# Designing a minibinder against dihydrofolate reductase

The surface of dihydrofolate reductase covered by this 78-residue minibinder was a patchwork of loops and helices, with leucine, methionine, proline and tyrosine side chains set among charged residues. The binder lay across it mainly through helix 1, with helix 2 alongside.

Target sequence: MFISMWAQDKNGLIGKDGLLPWRLPNDMRFFREHTMDKILVMGRKTYEGMGKLSLPYRHIIVLTTQKDFKVEKNAEVLHSIDELLAYAKDIPEDIYVSGGSRIFQALLPETKIIWRTLIDAEFEGDTFIGEIDFTSFELVEEHEGIVNQENQYPHRFQKWQKMSKVV

Starting binder: MRRKYTPEEEREIEISDLALDALIVDQPAGDDDGPRRAFVAELEARYGPDAPDILREILELLEPSPGMVAVIERVLAR

Here is the predicted structure of the unmutated complex.
């Protein structure tokens, strides 16, 4: 099963040139703490925007239609959603999805948890989360982040959990 | 839930977070090195004598802009 994680501004912005348009260390730390020792799935734009960093104690899967796409050590390439779902069948732990918007949307039917950070500010960028259908999810946790010198934007962490289908 | 990490492993994790922050501040914004210098000054203040080694590790992880390289290398030359 998949867990999606993203941060967005007031307008649903999630990125600029594959990277974050803001510096918010609390959210970076939140992301790291949840993804330690996990598999991360991301699109090519996101992977390239992070400078192709191999994040320690995370295994990166880059999802792209590009057949010849090169990745660094400790990462691997899959070329379709179907290929990813087949890969995931033998994985007992949840797999984290870190963007971009097309990947979040494509995996929504298989997603059991959404963590989203709402940043109460506006930024400039090129990538938006778009419409996410939350009707099958229930908001189960919401926590305000601490605002200080290094974390200047009001922000909240939300956990949405897929509802059980009870008839 | 999480396994315990050694001090060396914790340092590796921390430097990875700093490298991502470096990418964010190194985004093109014209010729203004202000954000780059502010980031490096923050690391100097936070890590004191260890900051040069941290900055070297960031350079090894990234291919930063010439501006970021210049800012970091000026500190390393001291």
């Amino acid at each position: 099963m998949f867990i999606s994680m993203w941060a967005q501004d007031k307008n649903g912005l999630i990125g600029k040139d594959g990277l974050l348009p803001w510096r918010l260390p609390n959210d970076m730390r939140f992301f790291r703490e949840h993804t330690m020792d996990k598999i991360l799935v991301m699109g090519r734009k996101t992977y390239e925007g992070m400078g192709k960093l191999s994040l320690p104690y995370r295994h990166i899967i880059v999802l792209t239609t590009q057949k010849d796409f090169k990745v660094e050590k400790n990462a691997e390439v899959l070329h379709s959603i179907d290929e990813l779902l087949a890969y995931a069948k033998d994985i007992p732990e949840d797999i984290y999805v870190s963007g971009g918007s097309r990947i979040f949307q494509a995996l929504l039917p298989e997603t059991k948890i959404i963590w989203r950070t709402l940043i109460d500010a506006e930024f400039e960028g090129d990538t938006f989360i778009g419409e996410i259908d939350f009707t099958s999810f229930e908001l189960v946790e919401e926590h305000e982040g601490i605002v200080n010198q290094e974390n200047q934007y009001p922000h909240r962490f939300q956990k949405w959990q897929k509802m059980s289908k009870v008839v | 839930m999480r396994r315990k990490y050694t001090p060396e492993e914790e340092r590796e994790i921390e430097i990875s977070d700093l490298a991502l922050d470096a990418l964010i501040v190194d985004q093109p914004a014209g010729d203004d090195d202000g954000p780059r210098r502010a980031f490096v000054a923050e690391l100097e203040a936070r890590y004191g004598p260890d900051a040069p080694d941290i900055l070297r590790e960031i350079l090894e992880l990234l291919e930063p802009s010439p501006g970021m390289v210049a800012v970091i290398e000026r500190v390393l030359a001291r």

All structures described here, and every gain, loss or tie in binding, were computational estimates rather than measurements. Each design applied one or two edits to the baseline, the best binder up to that point.

## The contact face of helix 1

Applied to the starting baseline, Glu9 to Ile with Gln27 to Arg was predicted to disfavor binding strongly. The binder's Glu9 had rested against the target's Tyr57, and its Gln27 had hydrogen-bonded to the backbone of the target's Leu20. The edited binder had no reliable pose, so neither edit could be singled out.

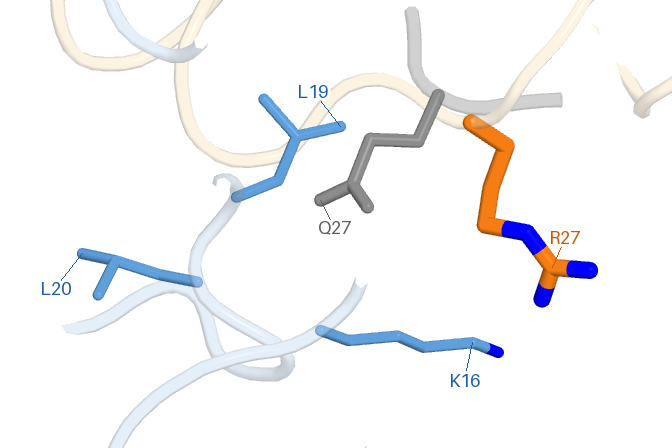
Gln27 to Arg near the target's Lys16, Leu19 and Leu20, with the old side chain in gray, the new one in orange and target residues in blue. The close-ups each come from a single predicted structure, whose polar contacts are dashed; the text counts only contacts that most of the models share.

The sequence containing Glu12 to Leu and Leu20 to Arg was predicted to bind far more loosely. The binder's Glu12 had touched the target's Pro56 and hydrogen-bonded to Tyr57, while the binder's Leu20 lay against the target's Met28 and Leu53. No convincing complex emerged. Placing a charge in that greasy patch was a plausible cause, though it was not tested alone.

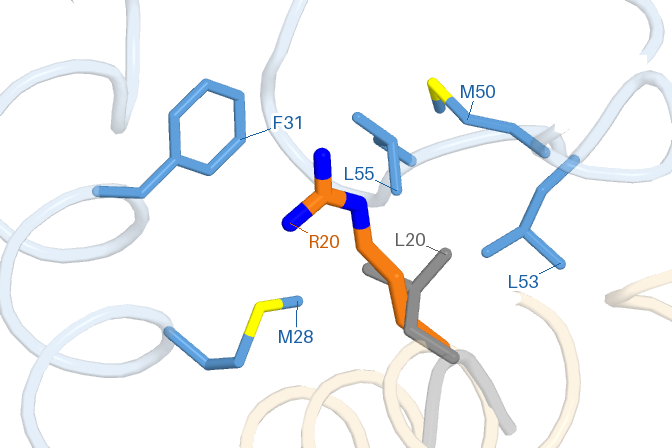
Leu20 to Arg among the target's Met28, Phe31, Met50, Leu53 and Leu55.

With Ser16 to Thr and Asp21 to Glu, affinity was expected to increase. Ser16 had contacted only the target's Pro56, whereas Thr, with its extra methyl group, also reached Leu53 and Leu55. The longer Glu21 kept the salt bridge to the target's Arg23 and added packing on Pro25. The binder's Asp17 also gained contact with the target's Met28. Either edit could have contributed, and both entered the baseline.

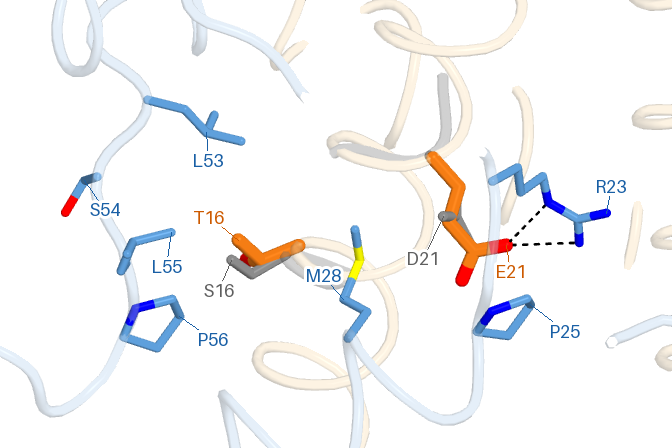
Ser16 to Thr and Asp21 to Glu, with target residues including Arg23, Pro25, Leu53, Leu55 and Pro56.

## Helix 2 and the middle of helix 1

Arg46 to Trp, in helix 2, greatly worsened predicted binding. Arg46 had formed a salt bridge with the target's Glu150, although it also sat near the like-charged Arg23. Trp found no lasting contact, and the binder's Phe39 and Glu21 lost their packing on the target's Arg23 and Pro25, respectively. The bulky ring may have unsettled this whole edge.

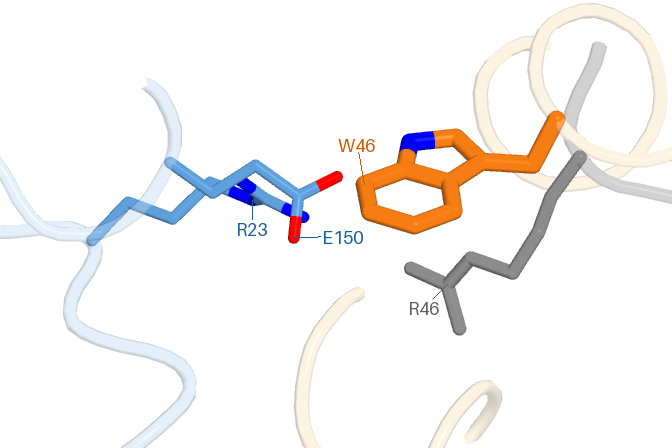
Arg46 to Trp near the target's Arg23 and Glu150, with the old binder laid onto the new pose.

For Ala19 to Pro, modelled affinity fell far below the baseline. Ala19 had only grazed the target's Leu53, and the variant could not be docked with confidence. Proline lacks the backbone NH needed for helical hydrogen bonding, so it probably distorted helix 1.

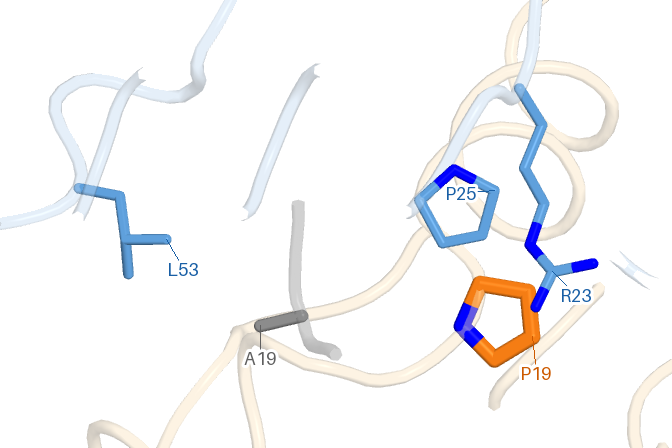
Ala19 to Pro near the target's Arg23, Pro25 and Leu53, with the variant laid onto the earlier design's pose.

The next design carried Phe39 to His, and its predicted affinity was lowered. Phe39, in helix 2, had packed against the target's Arg23, which His scarcely reached. The binder's Glu21 also lost its packing on the target's Arg23 and Pro25. The smaller, more polar ring seemed to support this cluster less well.

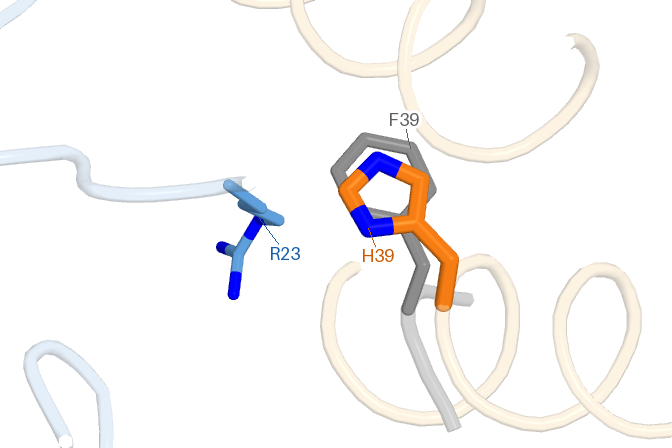
Phe39 to His beside the target's Arg23.

## Along helix 1 and beyond it

Applied to the baseline, Glu9 to Gln was computed to be roughly binding-neutral, and it was not adopted. Gln kept the packing on the target's Tyr57 and added a hydrogen bond to it. The binder apparently did not need a negative charge here, and the extra bond brought no evident benefit.

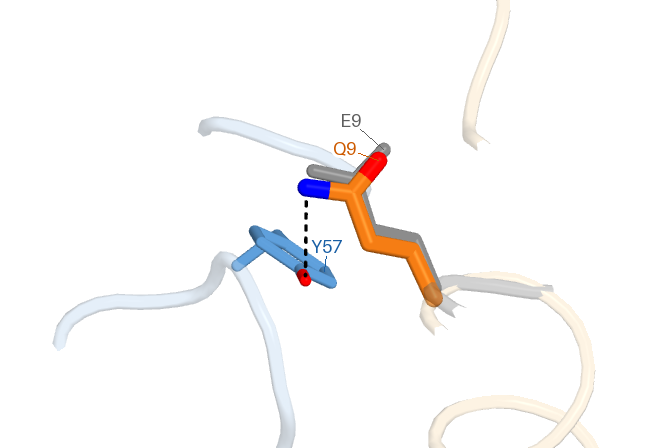
Glu9 to Gln beside the target's Tyr57.

The sequence containing Thr16 to Ser and Leu23 to Tyr bound much more loosely in the prediction. Thr16 had covered the target's Leu53, Leu55 and Pro56, and the binder's Leu23 had leaned on the target's Met50. No dependable pose remained. Since Ser16 had been compatible with a pose in the starting binder, crowding by the large tyrosine was the likelier explanation.

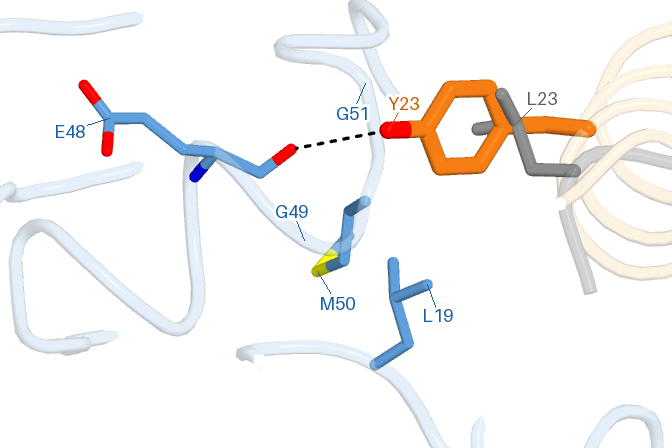
Leu23 to Tyr near the target's Leu19, Gly49, Met50 and Gly51.

With Met1 to Leu and Gln27 to Tyr, affinity was expected to drop sharply. Leu1 touched the target's His34, where Met1 had held no stable contact. Gln27 had brushed the target's Lys16 and Leu19, but Tyr engaged nothing consistently. The binder's Ile24 traded the target's Arg23 for Met28 and a backbone hydrogen bond to Leu20, while the binder's Asp17 and Glu21 lost packing. This suggested that helix 1 had shifted unfavorably.

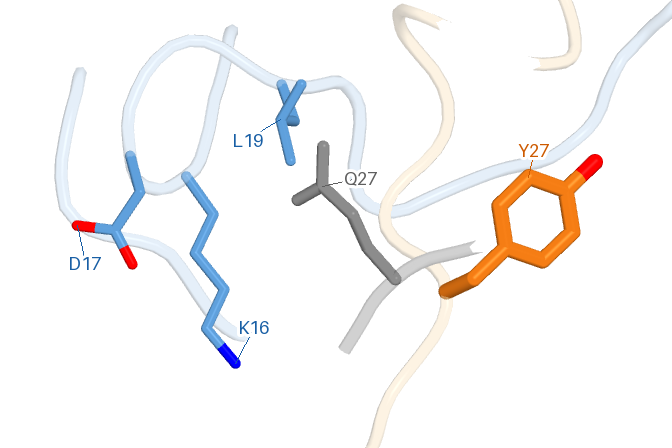
Gln27 to Tyr near the target's Lys16, Asp17 and Leu19.

Pairing Thr16 to Asp with Gln27 to Phe made computed binding far worse. Asp16 kept the target's Pro56 but lost Leu53 and Leu55, while Phe27 went beyond glutamine's light contacts to pack on the target's Asp17 and Leu19. A carboxylate beside two leucines was probably costly, but the phenylalanine could have shared the blame.

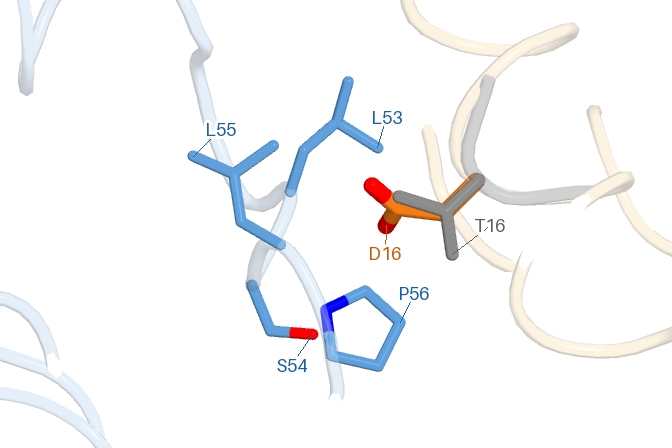
Thr16 to Asp beside the target's Leu53, Ser54, Leu55 and Pro56.

For Met1 to Lys, predicted affinity stayed about level with the baseline, which was kept. Neither side chain at the binder's N terminus contacted the target consistently, so the edit had little to act on.

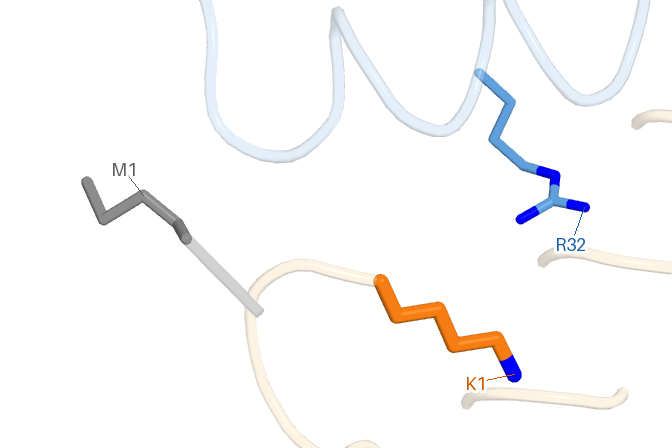
Met1 to Lys and the target's Arg32, with the old binder laid onto the new pose.

Another design combined Glu21 to Asp with Ala70 to Pro, and its modelled affinity was lowered. Asp21 kept the salt bridge to the target's Arg23 but gave up the packing on Arg23 and Pro25. Position 70, in the binder's helix 4, made no persistent contact before or after. The shorter acid, a proline-disturbed helix or both could have been responsible.

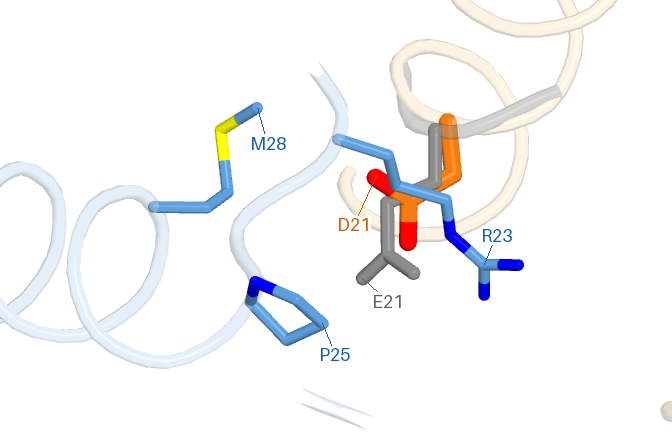
Glu21 to Asp near the target's Arg23, Pro25 and Met28.

## The rim and the patch around the target's Tyr57

Applied together, Pro28 to Leu and Arg46 to Lys were predicted to favor binding. Pro28, late in helix 1, had made no regular contact, whereas Leu packed on the target's Pro21 and Trp22, and the neighboring Gln27 engaged the target's Lys16 and Leu19. Lys46 only skimmed the target's Glu150 but was no longer close to the like-charged Arg23. New packing, a more regular helix or less repulsion might each have helped. Both edits were carried forward.

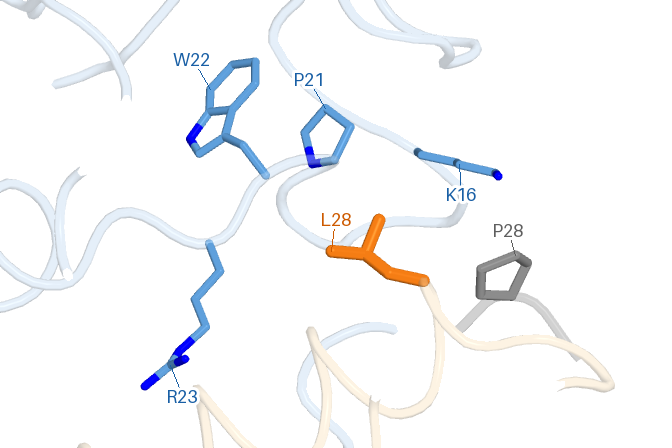
Pro28 to Leu near the target's Lys16, Pro21, Trp22 and Arg23.

The sequence containing Ile13 to Ala was predicted to bind more tightly and became the baseline. Ile13 had packed on the target's Arg32, Met36 and Tyr57, and Ala kept Arg32 and Met36. The binder's Tyr5, Asp17 and Leu20 gained packing on the target's Asp37, Arg32 and Met50, respectively, although the binder's Leu28 lost its contacts. The smaller side chain may have let this part of helix 1 settle closer.

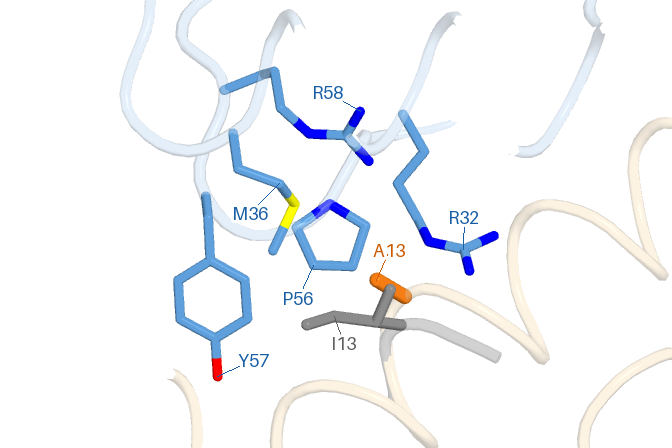
Ile13 to Ala among the target's Arg32, Met36, Pro56, Tyr57 and Arg58.

With Glu12 to Lys and Lys46 to Ile, affinity was expected to stay about the same, and neither edit was retained. Lys12 kept the target's Pro56 but lost both packing and a hydrogen bond with Tyr57. Ile46 merely packed on the target's Glu150, with which Lys46 had by then formed a salt bridge. Unless the edits offset each other, neither polar interaction was essential.

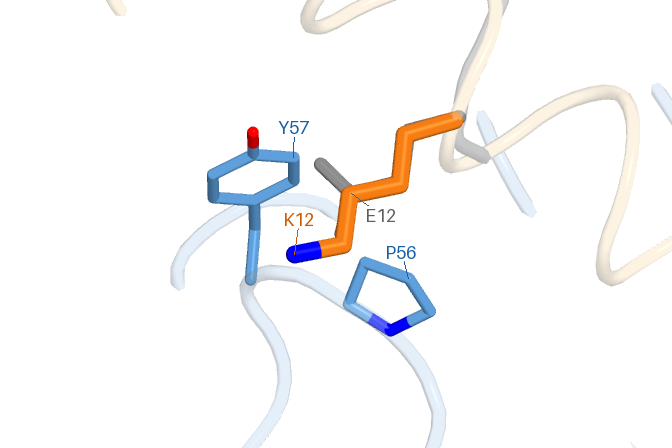
Glu12 to Lys beside the target's Pro56 and Tyr57.

Combining Gln27 to Trp with Phe39 to Trp severely weakened predicted binding. Trp27 kept contact with the target's Lys16 and Leu19 and added Pro21, but lost the hydrogen bond to the backbone of the target's Leu20. Trp39 packed on the target's Arg23 as Phe had, while the binder's Glu21 lost its packing there. Either ring may have been too bulky.

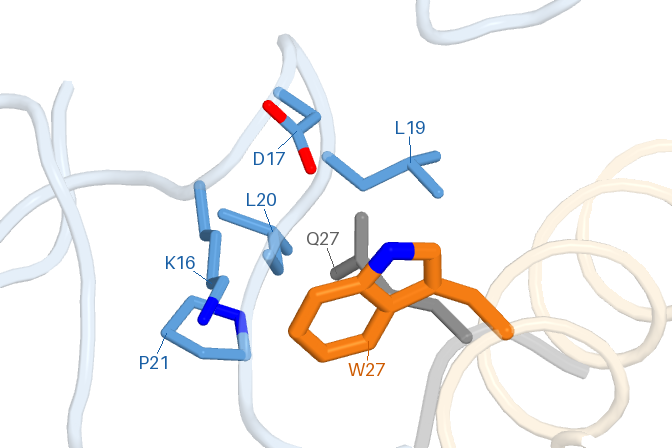
Gln27 to Trp near the target's Lys16, Asp17, Leu19, Leu20 and Pro21.

## The whole interface

The best design carried Ile13 to Ala, Ser16 to Thr, Asp21 to Glu, Pro28 to Leu and Arg46 to Lys. It had a confidently modelled interface and was predicted to bind far better than the starting binder.

Final binder: MRRKYTPEEEREAEITDLALEALIVDQLAGDDDGPRRAFVAELEAKYGPDAPDILREILELLEPSPGMVAVIERVLAR

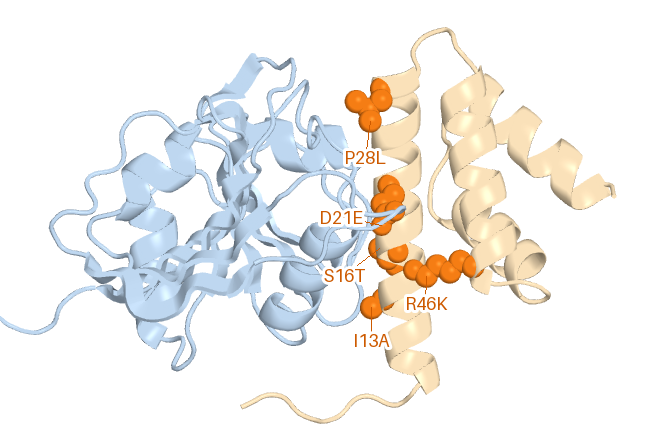
The final complex, with the target in pale blue, the binder in pale orange and side chains that differ from the start as orange spheres.

The predictions favored an unbroken helix 1 presenting compact side chains to the target's hydrophobic surface. These were Ala13 against the target's Arg32 and Met36, Thr16 against Leu53, Leu55 and Pro56, and the binder's Leu20 and Leu23 around the target's Met50. Acids at binder positions 17, 21 and 42 paired with the target's Arg32 and Arg23, with the binder's Phe39 also packing on Arg23. At the two ends, the binder's Arg3 and Tyr5 held the target's Asp37, and Gln27 hydrogen-bonded to the target's backbone.

Binder positions 1, 9, 12 and 46 tolerated some substitutions, but the single edits argued against Trp46, His39 and Pro19. On the weaker evidence of paired edits, the predictions also favored Leu over Pro at position 28 and discouraged charge at 16 or 20, Tyr at 23, and Arg or aromatic rings at 27.